Refining an antibody against Heligmosomoides polygyrus C-type lectin-1

The target is C-type lectin-1 from Heligmosomoides polygyrus: MMHGTLTAVVVIVSLLSDLGSGNECWYVFRGHAYKVFENKKVTFDEAEKACKEKYGHLASIHSKEENDFIYGLAKKSLPKVSHDDLCWIGLWKSSKGWTWTDGSSVNYTNWAPGEPNNVQNAEYCTQLYNVDTFKSPMNWNDYDCTRKMSGYVCKI

The starting antibody Fv, numbered sequentially along each chain, is: VH: QVQLQESGPGLVKPSETLSLTCTVSGFISTHFYVSWIRQPPGKGLEWIGYINTDGDTNFHSPLKSRVTISVDTSKNQFSLKLSSVTAADTAVYYCAKVFFVPDTPDRLIGVPDYWGQGTLVTVSS VL: DIQMTQSPSSLSASVGDRVTITCRASENIDNAVAWYQQKQGKAPKLLLYADGNRFDGVPSRFSGSGSGTDYTLTISSLQPEDFATYFCQHIGRDSQTFGQGTKLEIK

A model of the two together, with the target as the first chain:
């Protein structure tokens, strides 16, 4: 009786975990499962490793419809926002140019107005503008891979 | 053109604390890493540890218990403190800027690309 | 931390010779290696890093190769200015250890 009640409470708390950070809830879109992880403080490579531990990668994005879906999952409102409060997606600049971590073709981009700021000597990774009042929501920004990012999006 | 310069006392007594400062100029990024490396006279290079402008550190395991590395971002100054020194800590001490970049999707590598001139610290009574 | 073991500890060669210096890591480092040249009384200078990337201004006679635990610096035609000590380094995020060095003496 008591163990069954405790189990139900734990499951409910996991399912109701704050800001979409529950470990058990993945969302399906067009044959893939997606999950947003929040309230982390992780570099790009740590985020990719975390996604690989769940048998996925940082999310690749191949269409406006996929971008809209991922943005809808990751969207949040914050009273004070910096670029470290956003989330990682799987685009990074290798020696061969911009590349998805899952190895899929770069056939769609959604960079914020202006250019990727690749002339900065440390901005080789990509974040999604997922805060609805900050900069260019739904668009992408190049960013320093070594910054500790609040969130990231995994795709399986 | 990045420039790094080490400064501090050239002579430290055994059991005391070695304290050095690295001043970085000519670099326009507000987020970067500095590493401390030492070289005993006539010997090889030994990594001590690194720090970034946010204060995140990583240390060479054998030295970790004696090492403190800190940053003052208002002055672009990076400090090394090594406690309880012995004659074995006599070395030329270098600071270097570290270029961190993804080499594979899930791995960062850090390459010391610009080095200071080094400063000799002698531990002697 | 990962240990880097260089060989040989010293080497004599003539101008024009092909020279190789080896570095062995204590475990697979997957090309996370850098090579440095240090002239007496000076700070080390970066030559090569990772999978064959040559740092700006480094002559093409310097090249790197290897995989797994075994890595090699090659100087294809030795020049008088190449007299120096050479170091390898593991350039991982959590381990930045150096090899003990190879002193190259020009005959």
């Amino acid at each position: 009786m008591m163990h069954g009640t405790l189990t139900a409470v734990v499951v409910i708390v996991s399912l109701l975990s704050d800001l979409g950070s529950g470990n058990e809830c993945w969302y399906v879109f067009r044959g893939h499962a997606y999950k947003v992880f929040e309230n982390k403080k992780v570099t790009f490579d740590e985020a990719e490793k975390a996604c690989k531990e769940k048998y996925g990668h940082l999310a690749s994005i191949h269409s406006k419809e996929e971008n809209d879906f991922i943005y809808g999952l990751a969207k949040k409102s914050l009273p004070k926002v910096s670029h470290d409060d956003l989330c990682w997606i799987g685009l990074w600049k290798s020696s061969k140019g911009w590349t998805w971590t899952d190895g899929s073709s770069v056939n769609y981009t959604n960079w914020a107005p202006g250019e990727p700021n690749n002339v900065q000597n440390a901005e080789y990774c990509t974040q999604l503008y997922n805060v609805d009042t900050f900069k260019s929501p739904m668009n992408w920004n190049d960013y320093d891979c070594t910054r500790k990012m609040s969130g990231y999006v995994c795709k399986i | 053109q990045v420039q790094l310069q080490e400064s501090g006392p050239g002579l430290v007594k055994p059991s005391e604390t070695l304290s050095l400062t690295c001043t970085v100029s000519g670099f326009i990024s507000t987020h970067f890493y500095v590493s401390w490396i030492r070289q005993p006279p006539g010997k090889g290079l030994e990594w001590i540890g690194y720090i970034n402008t946010d204060g995140d550190t990583n240390f060479h395991s054998p030295l970790k218990s004696r090492v403190t590395i800190s940053v003052d971002t208002s002055k672009n100054q990076f400090s090394l403190k090594l406690s309880s020194v012995t004659a074995a800590d006599t070395a030329v001490y270098y600071c270097a800027k570290v270029f961190f970049v993804p080499d594979t999707p899930d791995r960062l590598i850090g390459v010391p690309d610009y080095w200071g001139q080094g400063t000799l610290v002698t531990v002697s009574s | 931390d990962i240990q880097m073991t260089q060989s040989p500890s010293s080497l004599s060669a003539s101008v024009g010779d092909r020279v190789t210096i080896t570095c062995r890591a204590s475990e697979n480092i997957d090309n996370a290696v850098a090579w440095y040249q240090q002239k007496q009384g000076k700070a080390p200078k970066l030559l090569l890093y990772a999978d064959g990337n040559r740092f700006d201004g480094v002559p093409s006679r310097f090249s790197g190769s290897g995989s797994g635990t075994d890595y090699t610096l090659t100087i294809s035609s030795l020049q008088p200015e190449d007299f120096a000590t050479y170091f390898c380094q593991h350039i991982g995020r959590d381990s930045q250890t150096f090899g003990q060095g190879t002193k190259l003496e020009i005959k």

All structures and binding outcomes here are computed predictions, not measurements.

1. The first mutant makes the heavy-chain swaps D106N and L108E in CDR-H3. In the starting design, our initial template, Asp106 touches target Glu48 and forms a salt bridge with Lys52, while Leu108 rests on target Asp45. The pair is predicted to destabilize the complex and is dropped. No reliable pose emerges, but placing a glutamate beside target Asp45 plausibly causes repulsion.

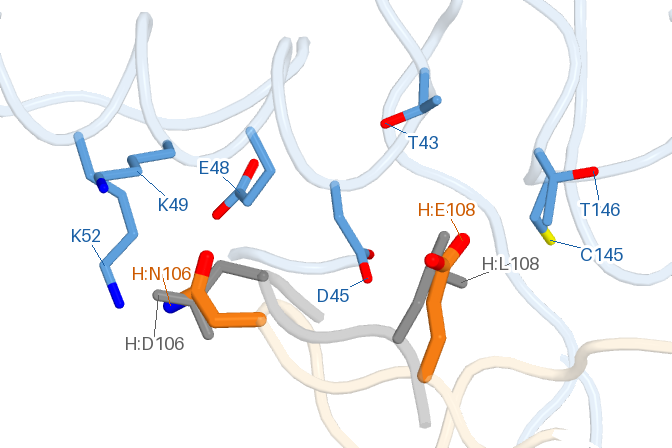
Heavy-chain L108E and D106N near target Asp45, Glu48 and Lys52, with old side chains gray, new ones orange and target residues blue. These views use one predicted model apiece and draw its polar contacts as dashes; only those that persist from model to model count as bonds in the text.

2. Next come heavy-chain S29L, H31Y and D106E with light-chain D94Y. His31 contacts target Thr146 and Arg147, Asp106 pairs with target Lys52, and the other two have no lasting partner. The model expects binding to rise, so this becomes the template. Leu29 reaches target Val119 and Gln120, Tyr31 lies against target Thr146 and Arg147 and hydrogen-bonds to the Thr146 backbone, and Glu106 keeps the salt bridge. Tyr94 finds no steady contact. The larger CDR-H1 side chains may bury more surface, though no swap is isolated.

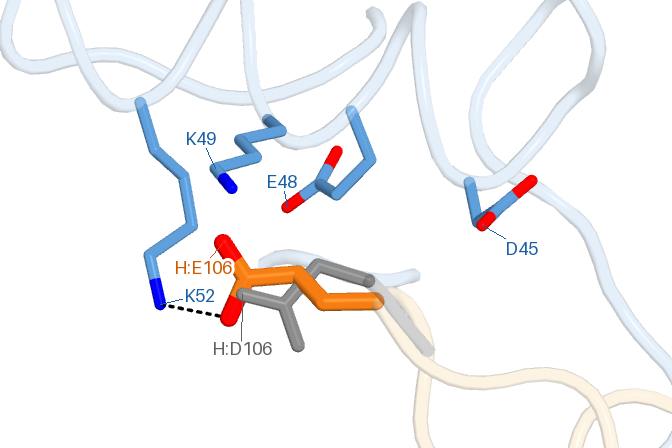
Heavy-chain D106E near target Glu48, Lys49 and Lys52.

3. This mutant carries heavy-chain Y31K, P102G and E106D. Tyr31 and Glu106 hold the contacts just described, and Pro102 nestles against target Trp92, Tyr124 and Cys145. With these swaps, predicted binding weakens sharply, and the template stays. There is no dependable pose to inspect. Glycine probably costs both nonpolar contact and loop rigidity, while lysine gives up a broad ring.

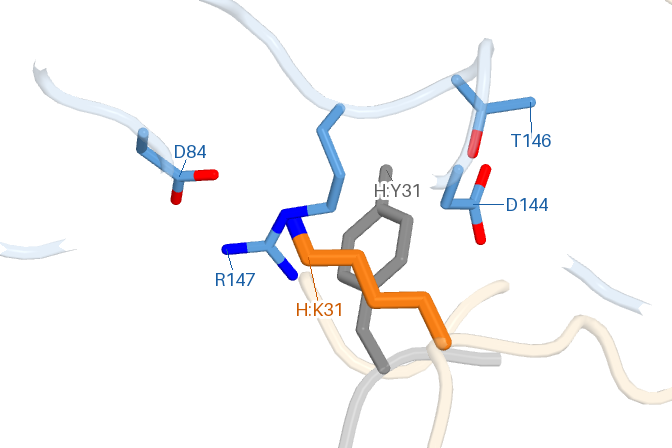
Heavy-chain Y31K, laid onto the template's pose, near target Asp144, Thr146 and Arg147.

4. Heavy-chain Y33F removes the hydroxyl from a CDR-H1 ring that leans on target Thr146. In the model, this mutant performs better than the template and replaces it. Phe33 keeps the same contact, while heavy-chain Tyr31 gains target Val119, Gln120 and Ala122, and heavy-chain Phe27 and Leu29 leave that loop. The ring seems sufficient for Thr146, and losing the polar hydroxyl may let CDR-H1 settle more favorably.

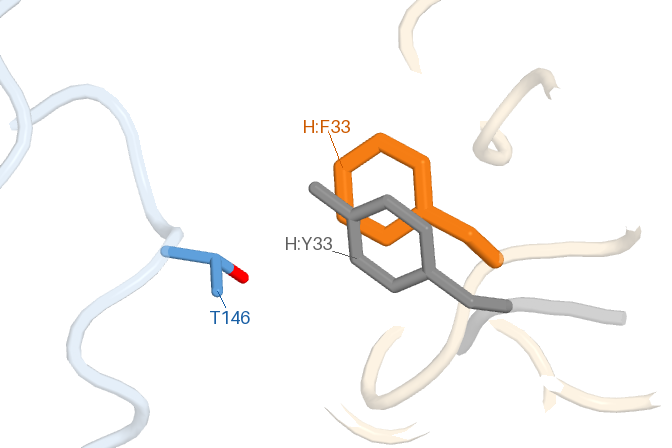
Heavy-chain Y33F beside target Thr146.

5. Heavy-chain T30S and L108Y follow. The Thr30 backbone hydrogen-bonds to target Arg147, and Leu108 touches target Asp45 and Thr146. Taken together, the swaps appear to strongly disfavor modelled binding, and neither is kept. The mutant cannot be placed with confidence. Since serine retains the backbone, crowding by the bulky tyrosine is the likelier cause.

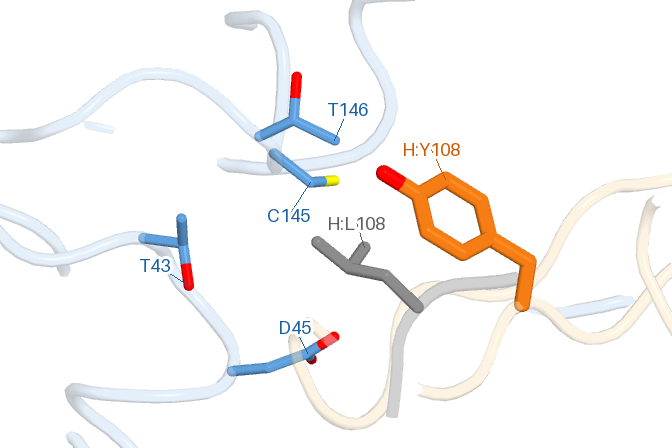
Heavy-chain L108Y near target Thr43, Asp45 and Thr146.

6. Heavy-chain L29S restores the original serine where leucine now has no steady contact. The swap is predicted to destabilize the complex, so Leu29 stays. Ser29 touches target Gln120, but heavy-chain Ile28 loses its hold on that residue, and heavy-chain Tyr31 trades target Val119 for Thr146. Position 29 may act indirectly, through a loop shape that depends on the surrounding sequence.

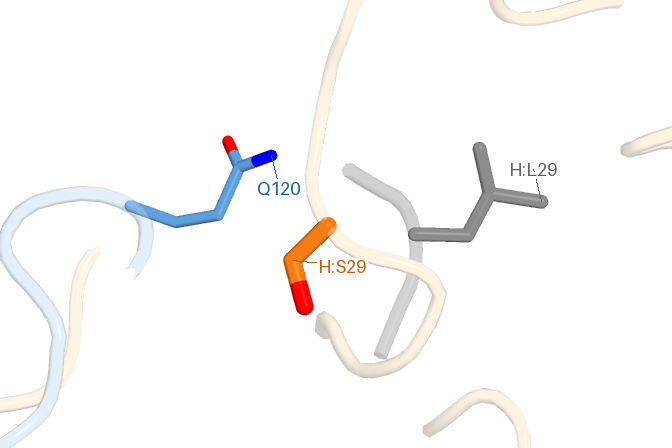
Heavy-chain L29S beside target Gln120, with the template laid onto the mutant's pose.

7. Heavy-chain I28T and F32S make two CDR-H1 residues smaller and more polar. Both originals touch target Gln120, and Phe32 also meets target Ala122. The model expects binding to fall steeply, and the template stands. With no trustworthy pose, one can only infer that the lost hydrophobic bulk supports the loop or its contacts.

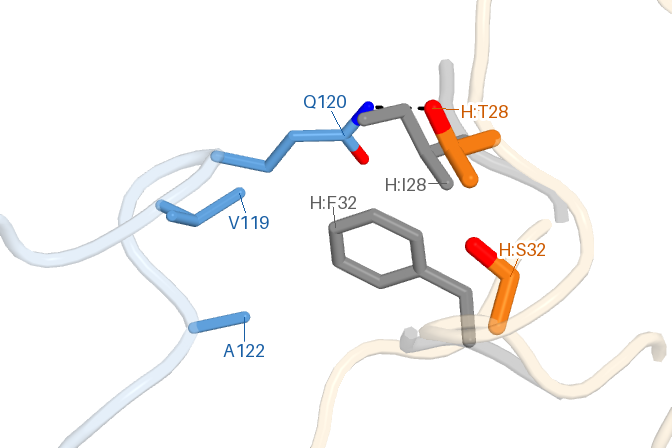
Heavy-chain I28T and F32S near target Val119, Gln120 and Ala122.

8. In CDR-H3, heavy-chain F99H and V101L replace a phenylalanine with no steady partner and a valine lying on target Tyr124. With these swaps, predicted binding improves, and both enter the template. His99 hydrogen-bonds to the backbone of target Asn121, and Leu101 stays on Tyr124, although heavy-chain Phe32 and Phe100 each lose a contact. The polar ring, a closer fit by the longer leucine, or both may account for the gain.

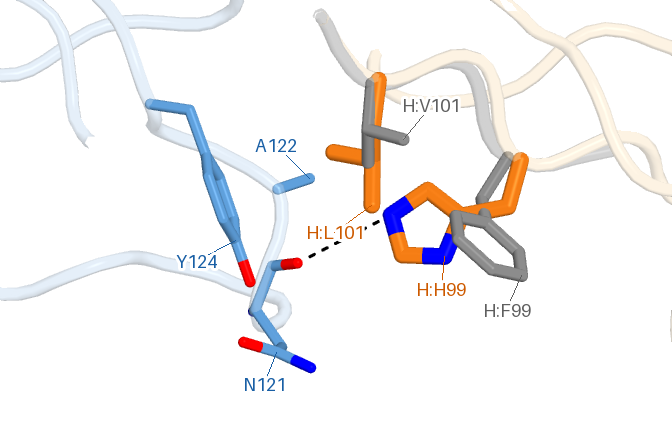
Heavy-chain V101L and F99H near target Asn121, Ala122 and Tyr124.

9. This mutant combines heavy-chain F32Y, F33Y, H99F and E106D. The old residues contact, respectively, target Gln120, Thr146, the Asn121 backbone, and Lys49 with Lys52. It is predicted to perform far worse than the template and is discarded. No clear pose results, but three swaps undo parts of earlier gains, and phenylalanine cannot make histidine's hydrogen bond.

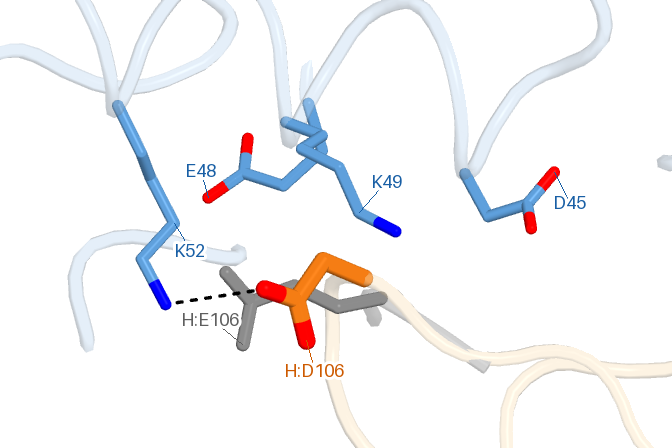
Heavy-chain E106D near target Glu48, Lys49 and Lys52.

10. Heavy-chain Y31D and L101Y come next. Tyr31 now spans target Val119, Gln120, Ala122, Glu123 and Asp144, hydrogen-bonding to Glu123, while Leu101 meets target Tyr124. As a pair, the swaps appear to disfavor computed binding greatly, and the template is retained. The pose is uncertain, but aspartate would put negative charge near two target acids, and tyrosine may be too large at position 101.

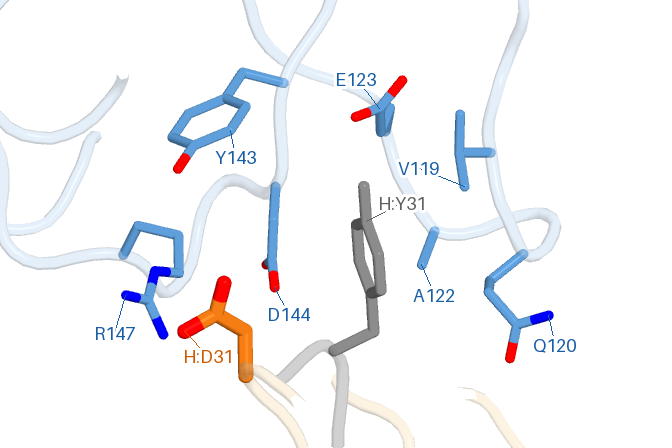
Heavy-chain Y31D, laid onto the template's pose, near target Gln120, Glu123 and Asp144.

11. Heavy-chain F27Y accompanies heavy-chain D54G. Phe27 only grazes target Gln120, while Asp54 in CDR-H2 forms a salt bridge with target Arg147 despite lying near Asp84. The swaps are predicted to destabilize the complex and are left behind. Tyr27 settles against Gln120, Gly54 has no lasting contact, and heavy-chain Tyr31 shifts toward target Thr146 and Arg147. The missing salt bridge is the simplest explanation.

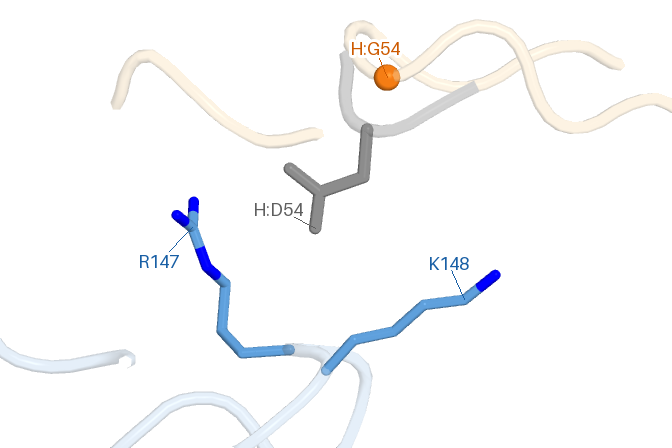
Heavy-chain D54G near target Arg147 and Lys148.

12. Here the swaps are heavy-chain F32I, F100Q and E106R. Phe32 touches target Gln120, Phe100 brushes target Thr146, and Glu106 sits against target Lys49 and Lys52. The model expects binding to fall a long way, so the template stays. No convincing pose is found. Arginine may repel the two lysines, and removing two aromatic rings may unsettle the loops.

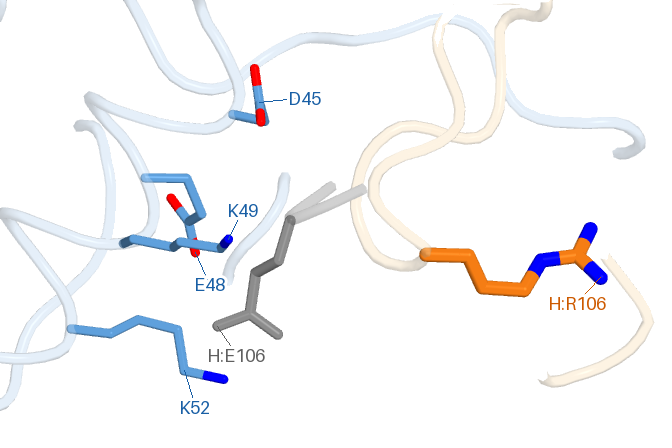
Heavy-chain E106R, laid onto the template's pose, near target Lys49 and Lys52.

13. Heavy-chain L29S and N58K join light-chain R93F. Leu29 and Asn58 lack steady contacts. Arg93, in CDR-L3, hydrogen-bonds to target Thr43 and forms salt bridges with Asp45 and Glu46, but lies near target Lys148. With this set, predicted binding improves, giving a new template. Phe93 rests on target Thr43 and Thr146, Ser29 touches target Gln120, and heavy-chain Tyr31 moves to hydrogen-bond with Thr146. Lys58 only brings a like charge near Lys148, which explains no gain. A ring over the threonines may suit this spot better than arginine. L29S alone was unfavorable on an earlier template, so it may simply be carried along.

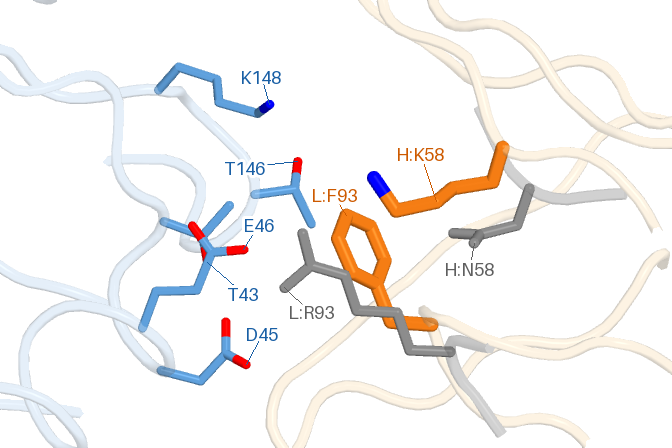
Light-chain R93F and heavy-chain N58K near target Thr43, Thr146 and Lys148.

14. This mutant has heavy-chain F32Y, D103K and E106T with light-chain Q96R. Phe32 and Gln96 have no steady partner, Asp103 skims target Trp92, and Glu106 touches target Lys49 and pairs with Lys52. It is predicted to outperform the template, and all four swaps are kept. Thr106 lies against target Glu48 and Lys49 without a salt bridge, and heavy-chain His99 gains target Ala122. The other three new residues add no contacts. The more positive charge might suit the site's acidic residues, but the contacts do not settle the cause.

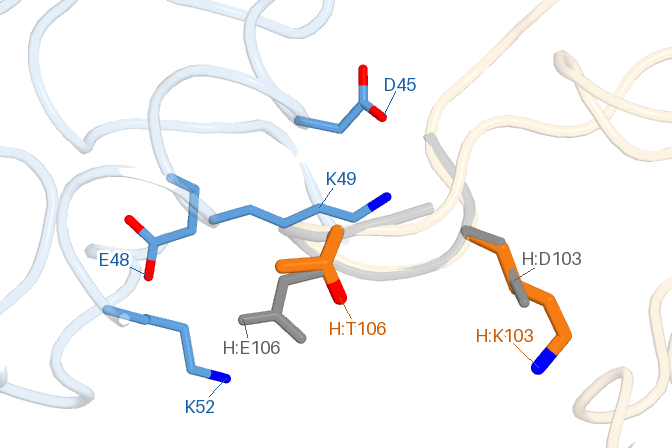
Heavy-chain E106T and D103K, with target Asp45, Glu48, Lys49 and Lys52.

Mutant 14 is the best design overall, with a confidently modelled interface and far better predicted binding than the start: VH: QVQLQESGPGLVKPSETLSLTCTVSGFISTYYFVSWIRQPPGKGLEWIGYINTDGDTKFHSPLKSRVTISVDTSKNQFSLKLSSVTAADTAVYYCAKVHFLPKTPTRLIGVPDYWGQGTLVTVSS VL: DIQMTQSPSSLSASVGDRVTITCRASENIDNAVAWYQQKQGKAPKLLLYADGNRFDGVPSRFSGSGSGTDYTLTISSLQPEDFATYFCQHIGFYSRTFGQGTKLEIK

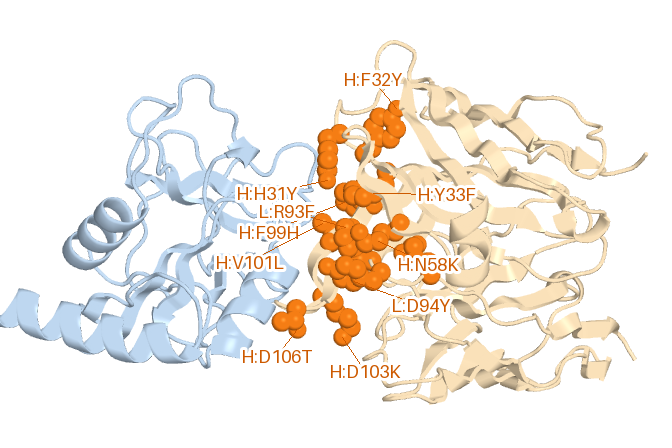
The final complex, with the target pale blue, the antibody pale orange and side chains that differ from the start as orange spheres.

The predictions favor a largely nonpolar core. Heavy-chain Leu101, Pro102 and Pro105 cover the patch around target Trp92 and Tyr124, while heavy-chain Phe33, Phe100 and Leu108 and light-chain Phe93 surround target Thr146. Polar rings add hydrogen bonds: heavy-chain Tyr31 to target Thr146, heavy-chain His99 to the target Asn121 backbone and, in the final model, light-chain Tyr94 to target Asp45 and Glu46. An acid at heavy-chain 54 appears worth keeping opposite target Arg147, whereas heavy-chain 106 accepts either glutamate or threonine.

On the heavy chain, the predictions disfavor mutants with lysine or aspartate at 31, reduced bulk at 28 and 32, glycine at 54 or 102, tyrosine at 101 or 108, glutamate at 108, or arginine at 106. These preferences come from combined swaps and remain tentative. Phenylalanine over tyrosine at heavy-chain 33 is the only predicted gain shown by a single swap.